# Refining a minibinder against a bacterial sigma factor

The starting design is a 76-residue helical minibinder that rests its first two helices against a Sigma-70 family RNA polymerase sigma factor from an Acidimicrobiia bacterium. Every structure and outcome here comes from computer prediction, with nothing measured in a lab.

Target sequence: MQPIHPLTRTPSESGPDLADAERRQQFEAIYRAAYEPLQRYLRRRTTFDDAEEALDDVLLVLWQKLPALGQNDYLPWCYGVARRTLANRRRSRQRRIRLLDRLTREPTPPEVHEEADLEDYPDLAGAFARLSEPDREILRLWAWEGLEAREIAIVLGTTANAVSLRLSKAKKKLGRLMGGQNPADAGHKGAKKNGEYPS

Starting binder: MKTLYMIEMLFMALKLLADLAEEEEEEEEEDEEEDEEDKEDYEPMLKLIERLLKKFEDDEDFEYFRREFEFIKERR

This is the structural model for those sequences.
């Protein structure tokens, strides 16, 4: 007797084939909807090549965890994966750069190349760069991804109330920096303040 | 040469300006005399955005931003 399920019942009832097919269909639907938003999210935050590699990593995680997703929140969840993926990739690159600097005579510039972009429009990019990274990211999610506080909370792993408060403060802080900000620190020195803003 | 990052930053700046201007209008209904300092806070931001848009006044890629900026200024 074949120990396989008796076909008289339902070959797909407990079988992985139907669940796998439904999972693939669900993944493809989400993939088609999320691909371009994720690509834009990543390209806005890193280089073109790094963004393409990170996108592959995000899509793999989406496939691996698809059954845990809520229907209406898949894109904010994907942005959360993308944010963590980029953070991990940046840490790995920083470690590699430090190793190369110890093995070579020529130090490599920090991963962030904001100085060149800042020189093109110093008041705007300079003001944004002076924010903490959490403040910068919450503003990006609000302005570039167009997310509501509840959706941003999913991305950041916090509550909608915490997001609303932090976003309001970040908006006002950026407004002050843009409104009165000249890089007076340009005459200060080449070193950062007490390591509060490491590269 | 404009970059994608510069365009995204300009979009954020315009959205911020619109959002803060909207918030100030609601406060004016409540506190009529306290708005003088808040209005001053918007002028440097307006000038920064205007300067950036002037650099690209002949660029069709910036036409959307020019329209949005004028719309926001007229709501002030």
């Amino acid at each position: 007797m074949q120990p396989i399920h008796p076909l008289t019942r339902t070959p797909s009832e407990s079988g992985p084939d139907l669940a796998d097919a439904e999972r693939r269909q669900q993944f493809e639907a989400i993939y088609r909807a999320a691909y371009e938003p994720l690509q834009r999210y990543l390209r806005r935050r890193t280089t073109f090549d790094d963004a393409e590699e990170a996108l592959d990593d995000v899509l793999l995680v989406l496939w691996q965890k698809l059954p845990a997703l809520g229907q209406n929140d898949y894109l904010p969840w994907c942005y959360g994966v993308a944010r963590r993926t980029l953070a991990n990739r940046r840490r790995s690159r920083q470690r590699r750069i430090r190793l190369l600097d110890r093995l070579t005579r020529e130090p490599t510039p920090p991963e962030v190349h904001e100085e060149a972009d800042l020189e093109d429009y110093p008041d705007l990019a300079g003001a944004f760069a002076r924010l903490s990274e959490p403040d910068r990211e919450i503003l990006r999610l609000w302005a570039w991804e167009g997310l509501e506080a509840r959706e941003i909370a999913i991305v950041l792993g916090t509550t909608a109330n915490a997001v609303s408060l932090r976003l309001s403060k970040a908006k006002k802080k950026l407004g002050r920096l843009m409104g009165g900000q000249n890089p007076a620190d340009a005459g200060h020195k080449g070193a950062k303040k007490n390591g509060e803003y490491p590269s | 040469m404009k970059t994608l990052y510069m365009i995204e930053m300009l979009f954020m700046a315009l959205k911020l300006l619109a959002d803060l201007a909207e918030e100030e209008e609601e406060e004016e209904e409540e506190d009529e005399e306290e708005d003088e300092e808040d209005k001053e806070d918007y002028e440097p931001m307006l000038k920064l955005i205007e300067r950036l848009l002037k650099k690209f006044e002949d660029d069709e890629d910036f036409e959307y931003f020019r329209r949005e900026f004028e719309f926001i200024k007229e709501r002030r």

On the binder's first helix, Met9, Met12 and Leu16 cover a hydrophobic surface that includes the target's Phe128, Trp142, Trp144 and Leu174. Nearby, the binder's Glu8 and Asp19 form salt bridges with the target's Arg44 and Lys171. From the second helix, Met45 meets the target's Met178, and Leu48 meets its Asp123 and Leu124.

## Round 1: Y42I

What happens when the binder's Tyr42, a second-helix residue with no steady target contact, becomes isoleucine?

The modelled interaction gets stronger, and Y42I is carried forward. Ile42 makes no steady contact either, but the binder's Glu40 gains a salt bridge with the target's Arg176. The benefit is probably indirect, perhaps through how the helix settles.

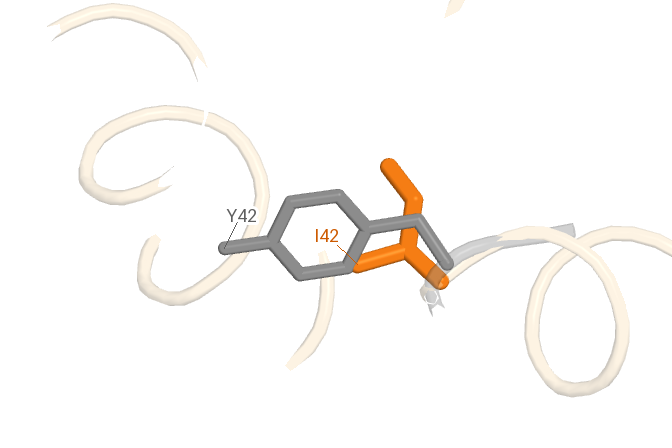
Y42I is shown with no target residue near enough to draw; close-ups use gray for the old side chain, orange for the new and blue for the target. In every panel, a dashed line is a polar contact in that particular model; a bond that most other predictions lack is treated as absent in the text.

## Round 2: F69E

Phe69, on the binder's third helix, has no lasting contact with the target, so what does glutamate do there?

It is predicted to be very harmful. Glu69 only grazes the target's Arg44, while the binder's Phe11 and Met45 lose contact with the target's Ala143 and Gly175. Phenylalanine may support the binder's own core, where a charge would be costly.

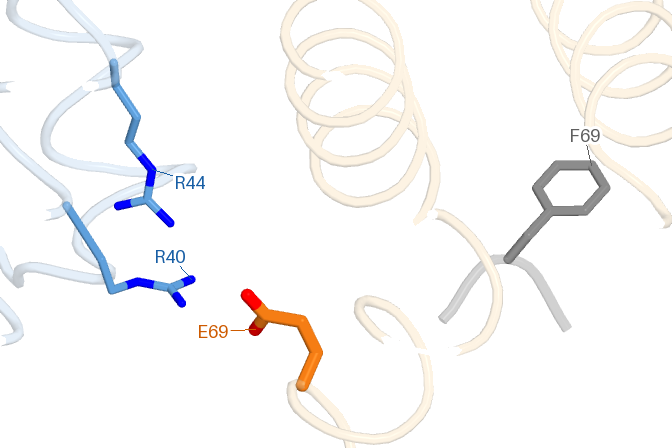
F69E is shown near the target's Arg40 and Arg44, with the old binder laid onto the new pose.

## Round 3: E40Y

The binder's Glu40, on the second helix, touches the target's Lys172 and forms a salt bridge with its Arg176. How does tyrosine compare?

The substitution is predicted to be harmless but no improvement, so Glu40 stays. Tyr40 lies against Arg176 without the charge pairing, which suggests that this bridge is dispensable.

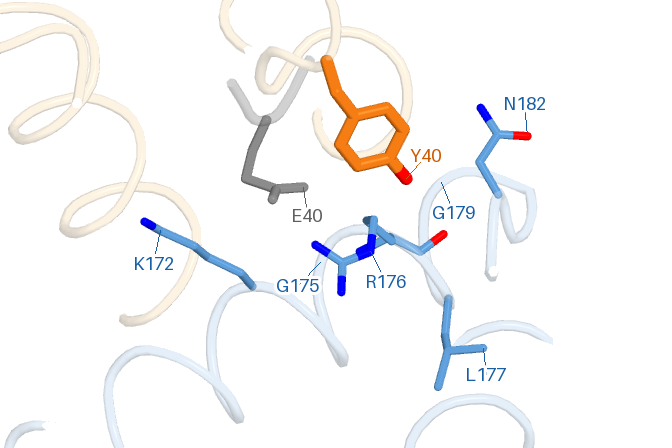
E40Y is shown among target residues including Lys172, Gly175 and Arg176.

## Round 4: M1R

What if Met1, at the binder's tip and only brushing the target's Asp117 and Asp120, becomes arginine?

The modelled interaction is about the same, and Met1 remains. Arg1 finds no steady partner despite the nearby acids, possibly because the chain end is too mobile.

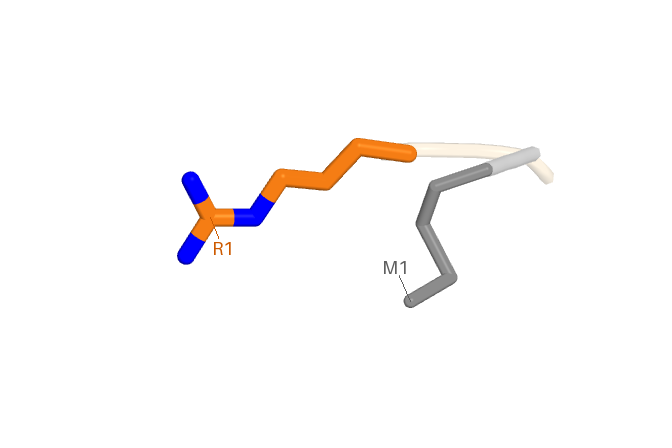
M1R is shown, with no target residue within drawing range.

## Round 5: M45Y

The binder's Met45 lies against the target's Gly175 and Met178. How does tyrosine fare in its place?

The modelled interaction gets weaker. Tyr45 keeps Met178 but loses Gly175, and the bridge from the binder's Glu40 to the target's Arg176 disappears. Glycine leaves a shallow patch on a helix, which flexible methionine may fit better than a rigid ring.

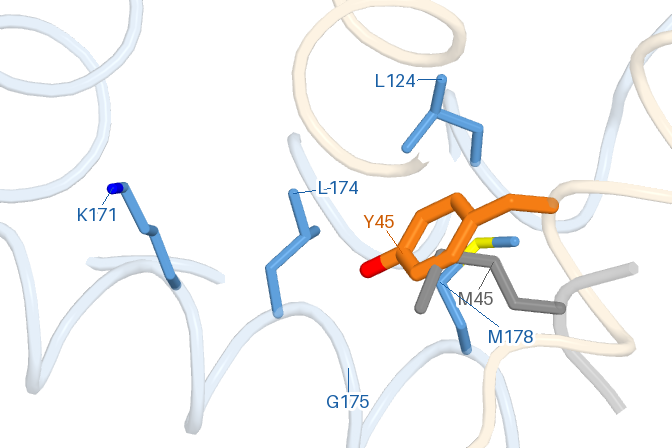
M45Y is shown with target residues including Leu174, Gly175 and Met178.

## Round 6: E8A

The binder's Glu8 forms a salt bridge with the target's Arg44, touches its Trp144 and hydrogen-bonds to it through the backbone. What does trimming it to alanine do?

This is predicted to be harmless, though without a gain it is not kept. Ala8 loses Arg44 but retains both interactions with Trp144, so the charge seems to add little.

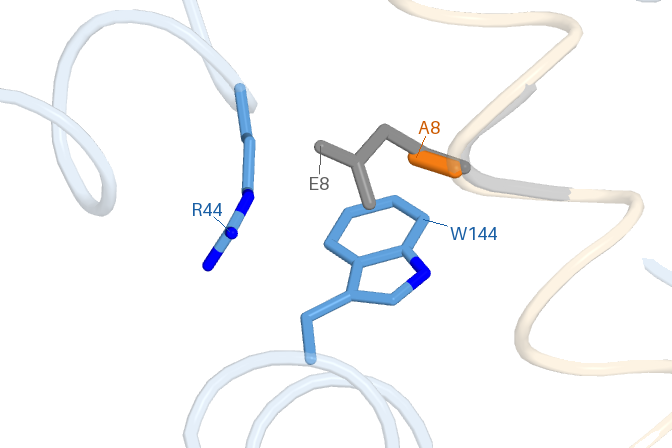
E8A is shown beside the target's Arg44 and Trp144.

## Round 7: D19E

The binder's Asp19 touches the target's Trp142 and pairs with its Lys171. What comes of lengthening it to glutamate?

The modelled interaction holds steady, and Asp19 stays. Glu19 gives up Trp142 but keeps the salt bridge, so the site appears to have room for a longer acid.

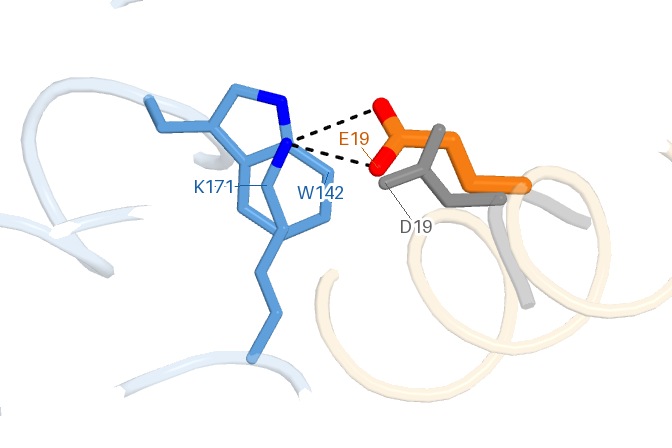
D19E is shown next to the target's Trp142 and Lys171.

## Round 8: P44G

Pro44, in the binder's second helix, rests on the target's Gly179. What follows when it becomes glycine?

P44G is predicted to be helpful and joins Y42I in the best design so far. The pose shifts, and Gly44 makes a backbone hydrogen bond with the target's Asn182. The binder's Asp41 and Leu48 now reach the target's Arg176 and Gln181, and its Glu23 pairs with the target's Lys172, though Glu40 loses its bridge. Removing proline's ring may let the helix settle more snugly.

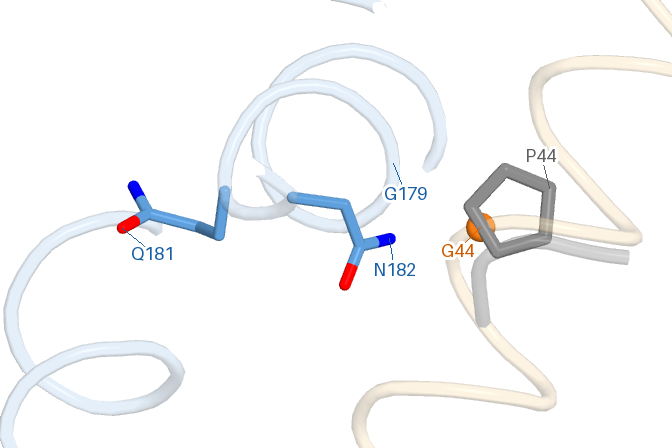
P44G is shown with the target's Gly179, Gln181 and Asn182.

## Round 9: L16I

The binder's Leu16 nestles against the target's Trp142, Lys171 and Leu174. What is the effect of its isomer, isoleucine?

The modelled interaction weakens. Ile16 touches the same residues, but the binder's Glu23 loses its salt bridge and its Arg51 loses a hydrogen bond to the target's Asn182. Branching closer to the backbone may disturb a close fit.

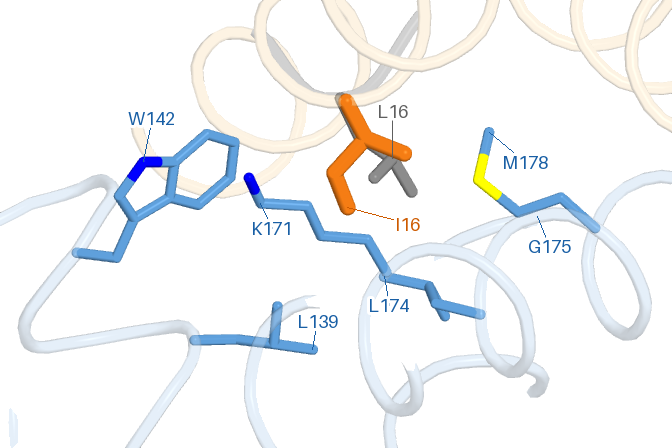
L16I is shown among target residues including Trp142, Lys171 and Leu174.

## Round 10: T3Y

Thr3, just ahead of the binder's first helix, has no stable target contact. What does tyrosine bring?

It is predicted to be harmless, with no gain to carry forward. Tyr3 merely skims the target's Asp117, probably too lightly to matter.

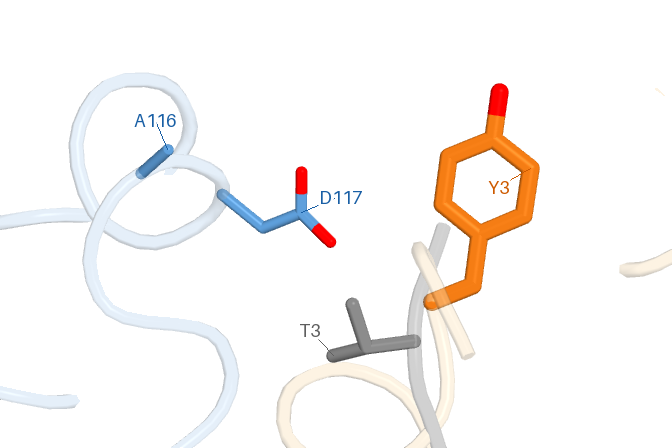
T3Y is shown near the target's Ala116 and Asp117.

## Round 11: L48A

The binder's Leu48 now contacts the target's Asp123, Met178 and Gln181. What happens when it shrinks to alanine?

The modelled interaction gets much weaker. Ala48 reaches only Asp123, and the hydrogen bond from the binder's Arg51 to the target's Asn182 is lost. Leucine probably fills a space beside Met178 that a methyl group leaves empty.

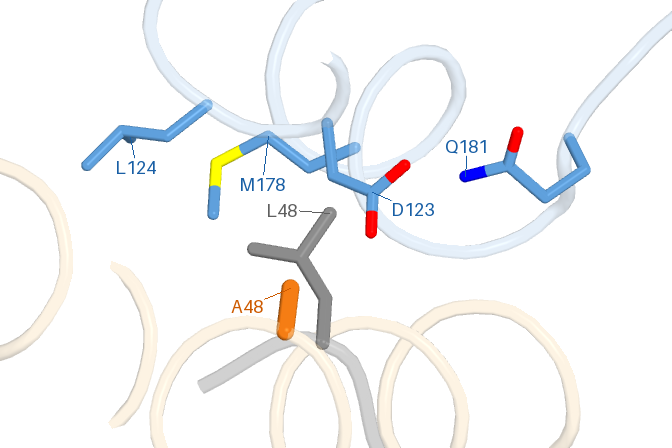
L48A is shown with the target's Asp123, Leu124, Met178 and Gln181.

## Round 12: D19M

How does methionine do in place of the binder's Asp19, the partner of the target's Trp142 and Lys171?

The substitution is predicted to be very harmful. Met19 touches both residues but cannot form the salt bridge. Farther away, the binder's Met9, Leu48 and Arg51 lose their contacts with the target's Trp144, Gln181 and Asn182, respectively. These scattered changes do not single out a cause.

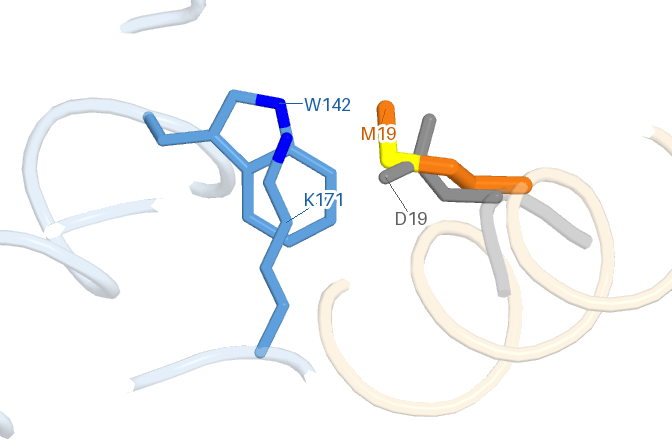
D19M is shown against the target's Trp142 and Lys171.

## Round 13: E40R+F56L

On the binder's second helix, Glu40 now lacks a steady partner, while Phe56 leans on the target's Tyr121. What if they become arginine and leucine?

Together they leave the modelled interaction about level, and the pair is not kept. Neither new residue holds a target contact. The Tyr121 contact may be expendable, although the two effects could also cancel.

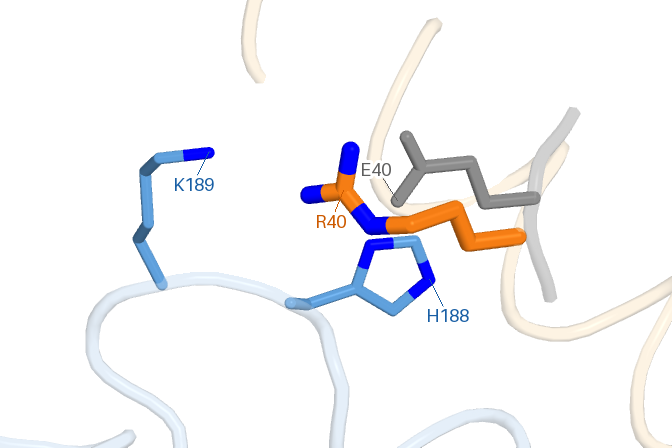
E40R is shown near the target's His188 and Lys189.

## Round 14: M12S+L16F

The binder's Met12 sits among the target's Phe128, Leu139, Arg140, Ala143 and Trp144, and its Leu16 meets Trp142, Lys171 and Leu174. What do serine and phenylalanine do in their places?

The pair is predicted to be very harmful, and the binder can no longer be placed on the target with confidence. Serine might leave a hydrophobic hollow empty and phenylalanine might crowd its site, but the blame cannot be divided.

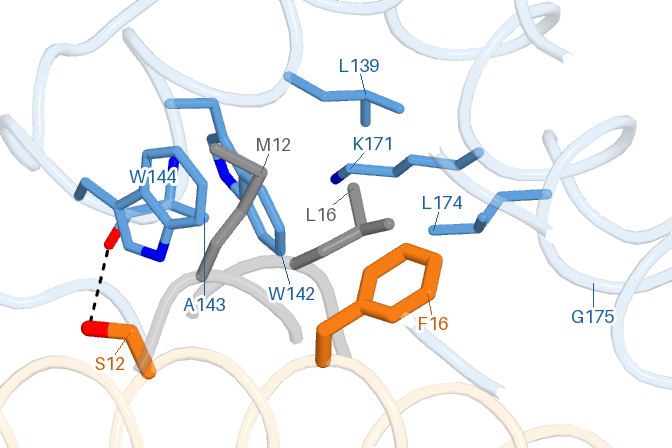
M12S+L16F is shown with target residues including Leu139, Trp142, Trp144 and Leu174.

## Round 15: Y5E

Tyr5, early in the binder's first helix, touches the target's Asp117 and Trp144. What changes with glutamate?

The modelled interaction hardly moves, so Tyr5 stays. Glu5 makes only glancing contact with the target's Leu118 and Tyr121, suggesting that this position needs no aromatic ring.

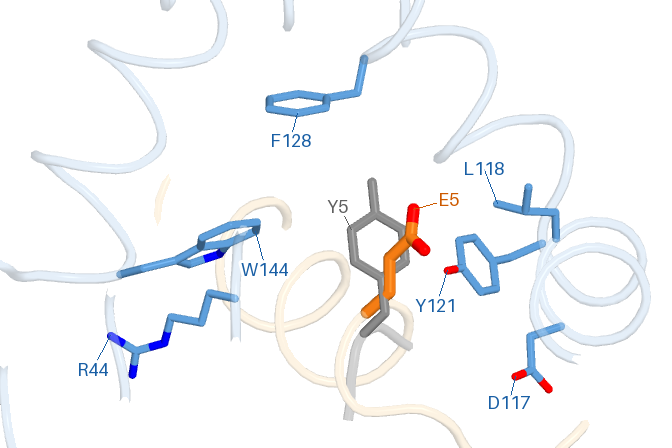
Y5E is shown among target residues including Asp117, Leu118, Tyr121 and Trp144.

## Round 16: D19Y

What about tyrosine for the binder's Asp19, which touches the target's Trp142 and is paired with its Lys171?

It is predicted to be harmless, though not worth keeping. Tyr19 contacts both without a salt bridge, so lost charge alone cannot explain the methionine result. The ring may compensate by lying against tryptophan and lysine, or a new bridge from the binder's Asp38 to the target's Arg176 may help.

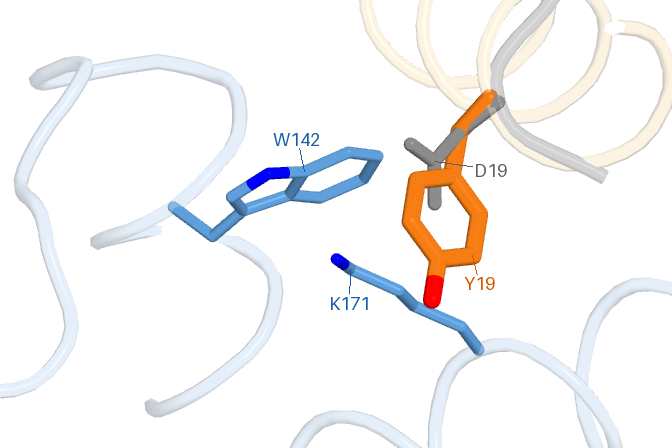
D19Y is shown alongside the target's Trp142 and Lys171.

## Round 17: E40R+D41M

The binder's Glu40 has no steady partner, while its Asp41 touches the target's Gly175 and Arg176 and pairs with its Lys189. How do arginine and methionine fare there?

The modelled interaction gets stronger, and both are carried forward. Arg40 just brushes the target's Gln181. Met41 loses the bridge but spreads across Lys172, Gly175 and Arg176, and the binder's Leu20 also reaches Lys172. Methionine may suit the glycine patch and the hydrocarbon stems around it, but neither substitution is tested alone.

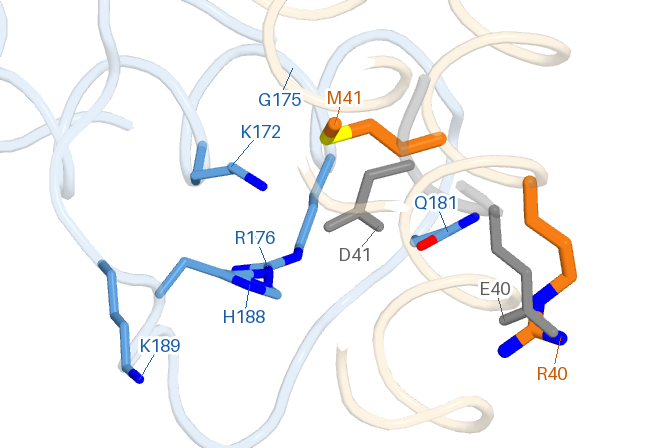
E40R+D41M is shown with target residues including Lys172, Gly175, Arg176 and Gln181.

## The resulting design

The best design overall carries E40R+D41M+Y42I+P44G. Its modelled interaction is much stronger than the starting design's, and its interface is predicted with confidence.

Final binder: MKTLYMIEMLFMALKLLADLAEEEEEEEEEDEEEDEEDKRMIEGMLKLIERLLKKFEDDEDFEYFRREFEFIKERR

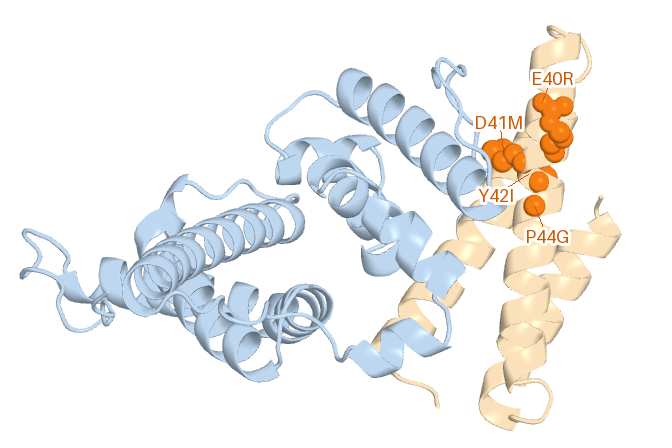
The final complex shows the target in pale blue, the binder in pale orange and the side chains that differ from the start as orange spheres.

## What does this target want from a binder?

The predictions favor a closely fitted hydrophobic face. On the binder's first helix, Met9, Met12 and Leu16 cover the target's aromatic patch, with leucine preferred to isoleucine at 16. On the second, they favor leucine's bulk at 48 and methionine over tyrosine at 45, both against the target's Met178. They also favor binder Gly44 over proline, Ile42 over tyrosine, and Arg40 with Met41 as a pair.

Individual salt bridges appear less important. Binder position 8 accepts alanine, and position 19 takes aspartate, glutamate or tyrosine, while the substitutions tried at 1, 3 and 5 matter little. The predictions argue against methionine at 19, alanine at 48, serine at 12 combined with phenylalanine at 16, and glutamate in place of Phe69, which may support the binder's fold from outside the interface.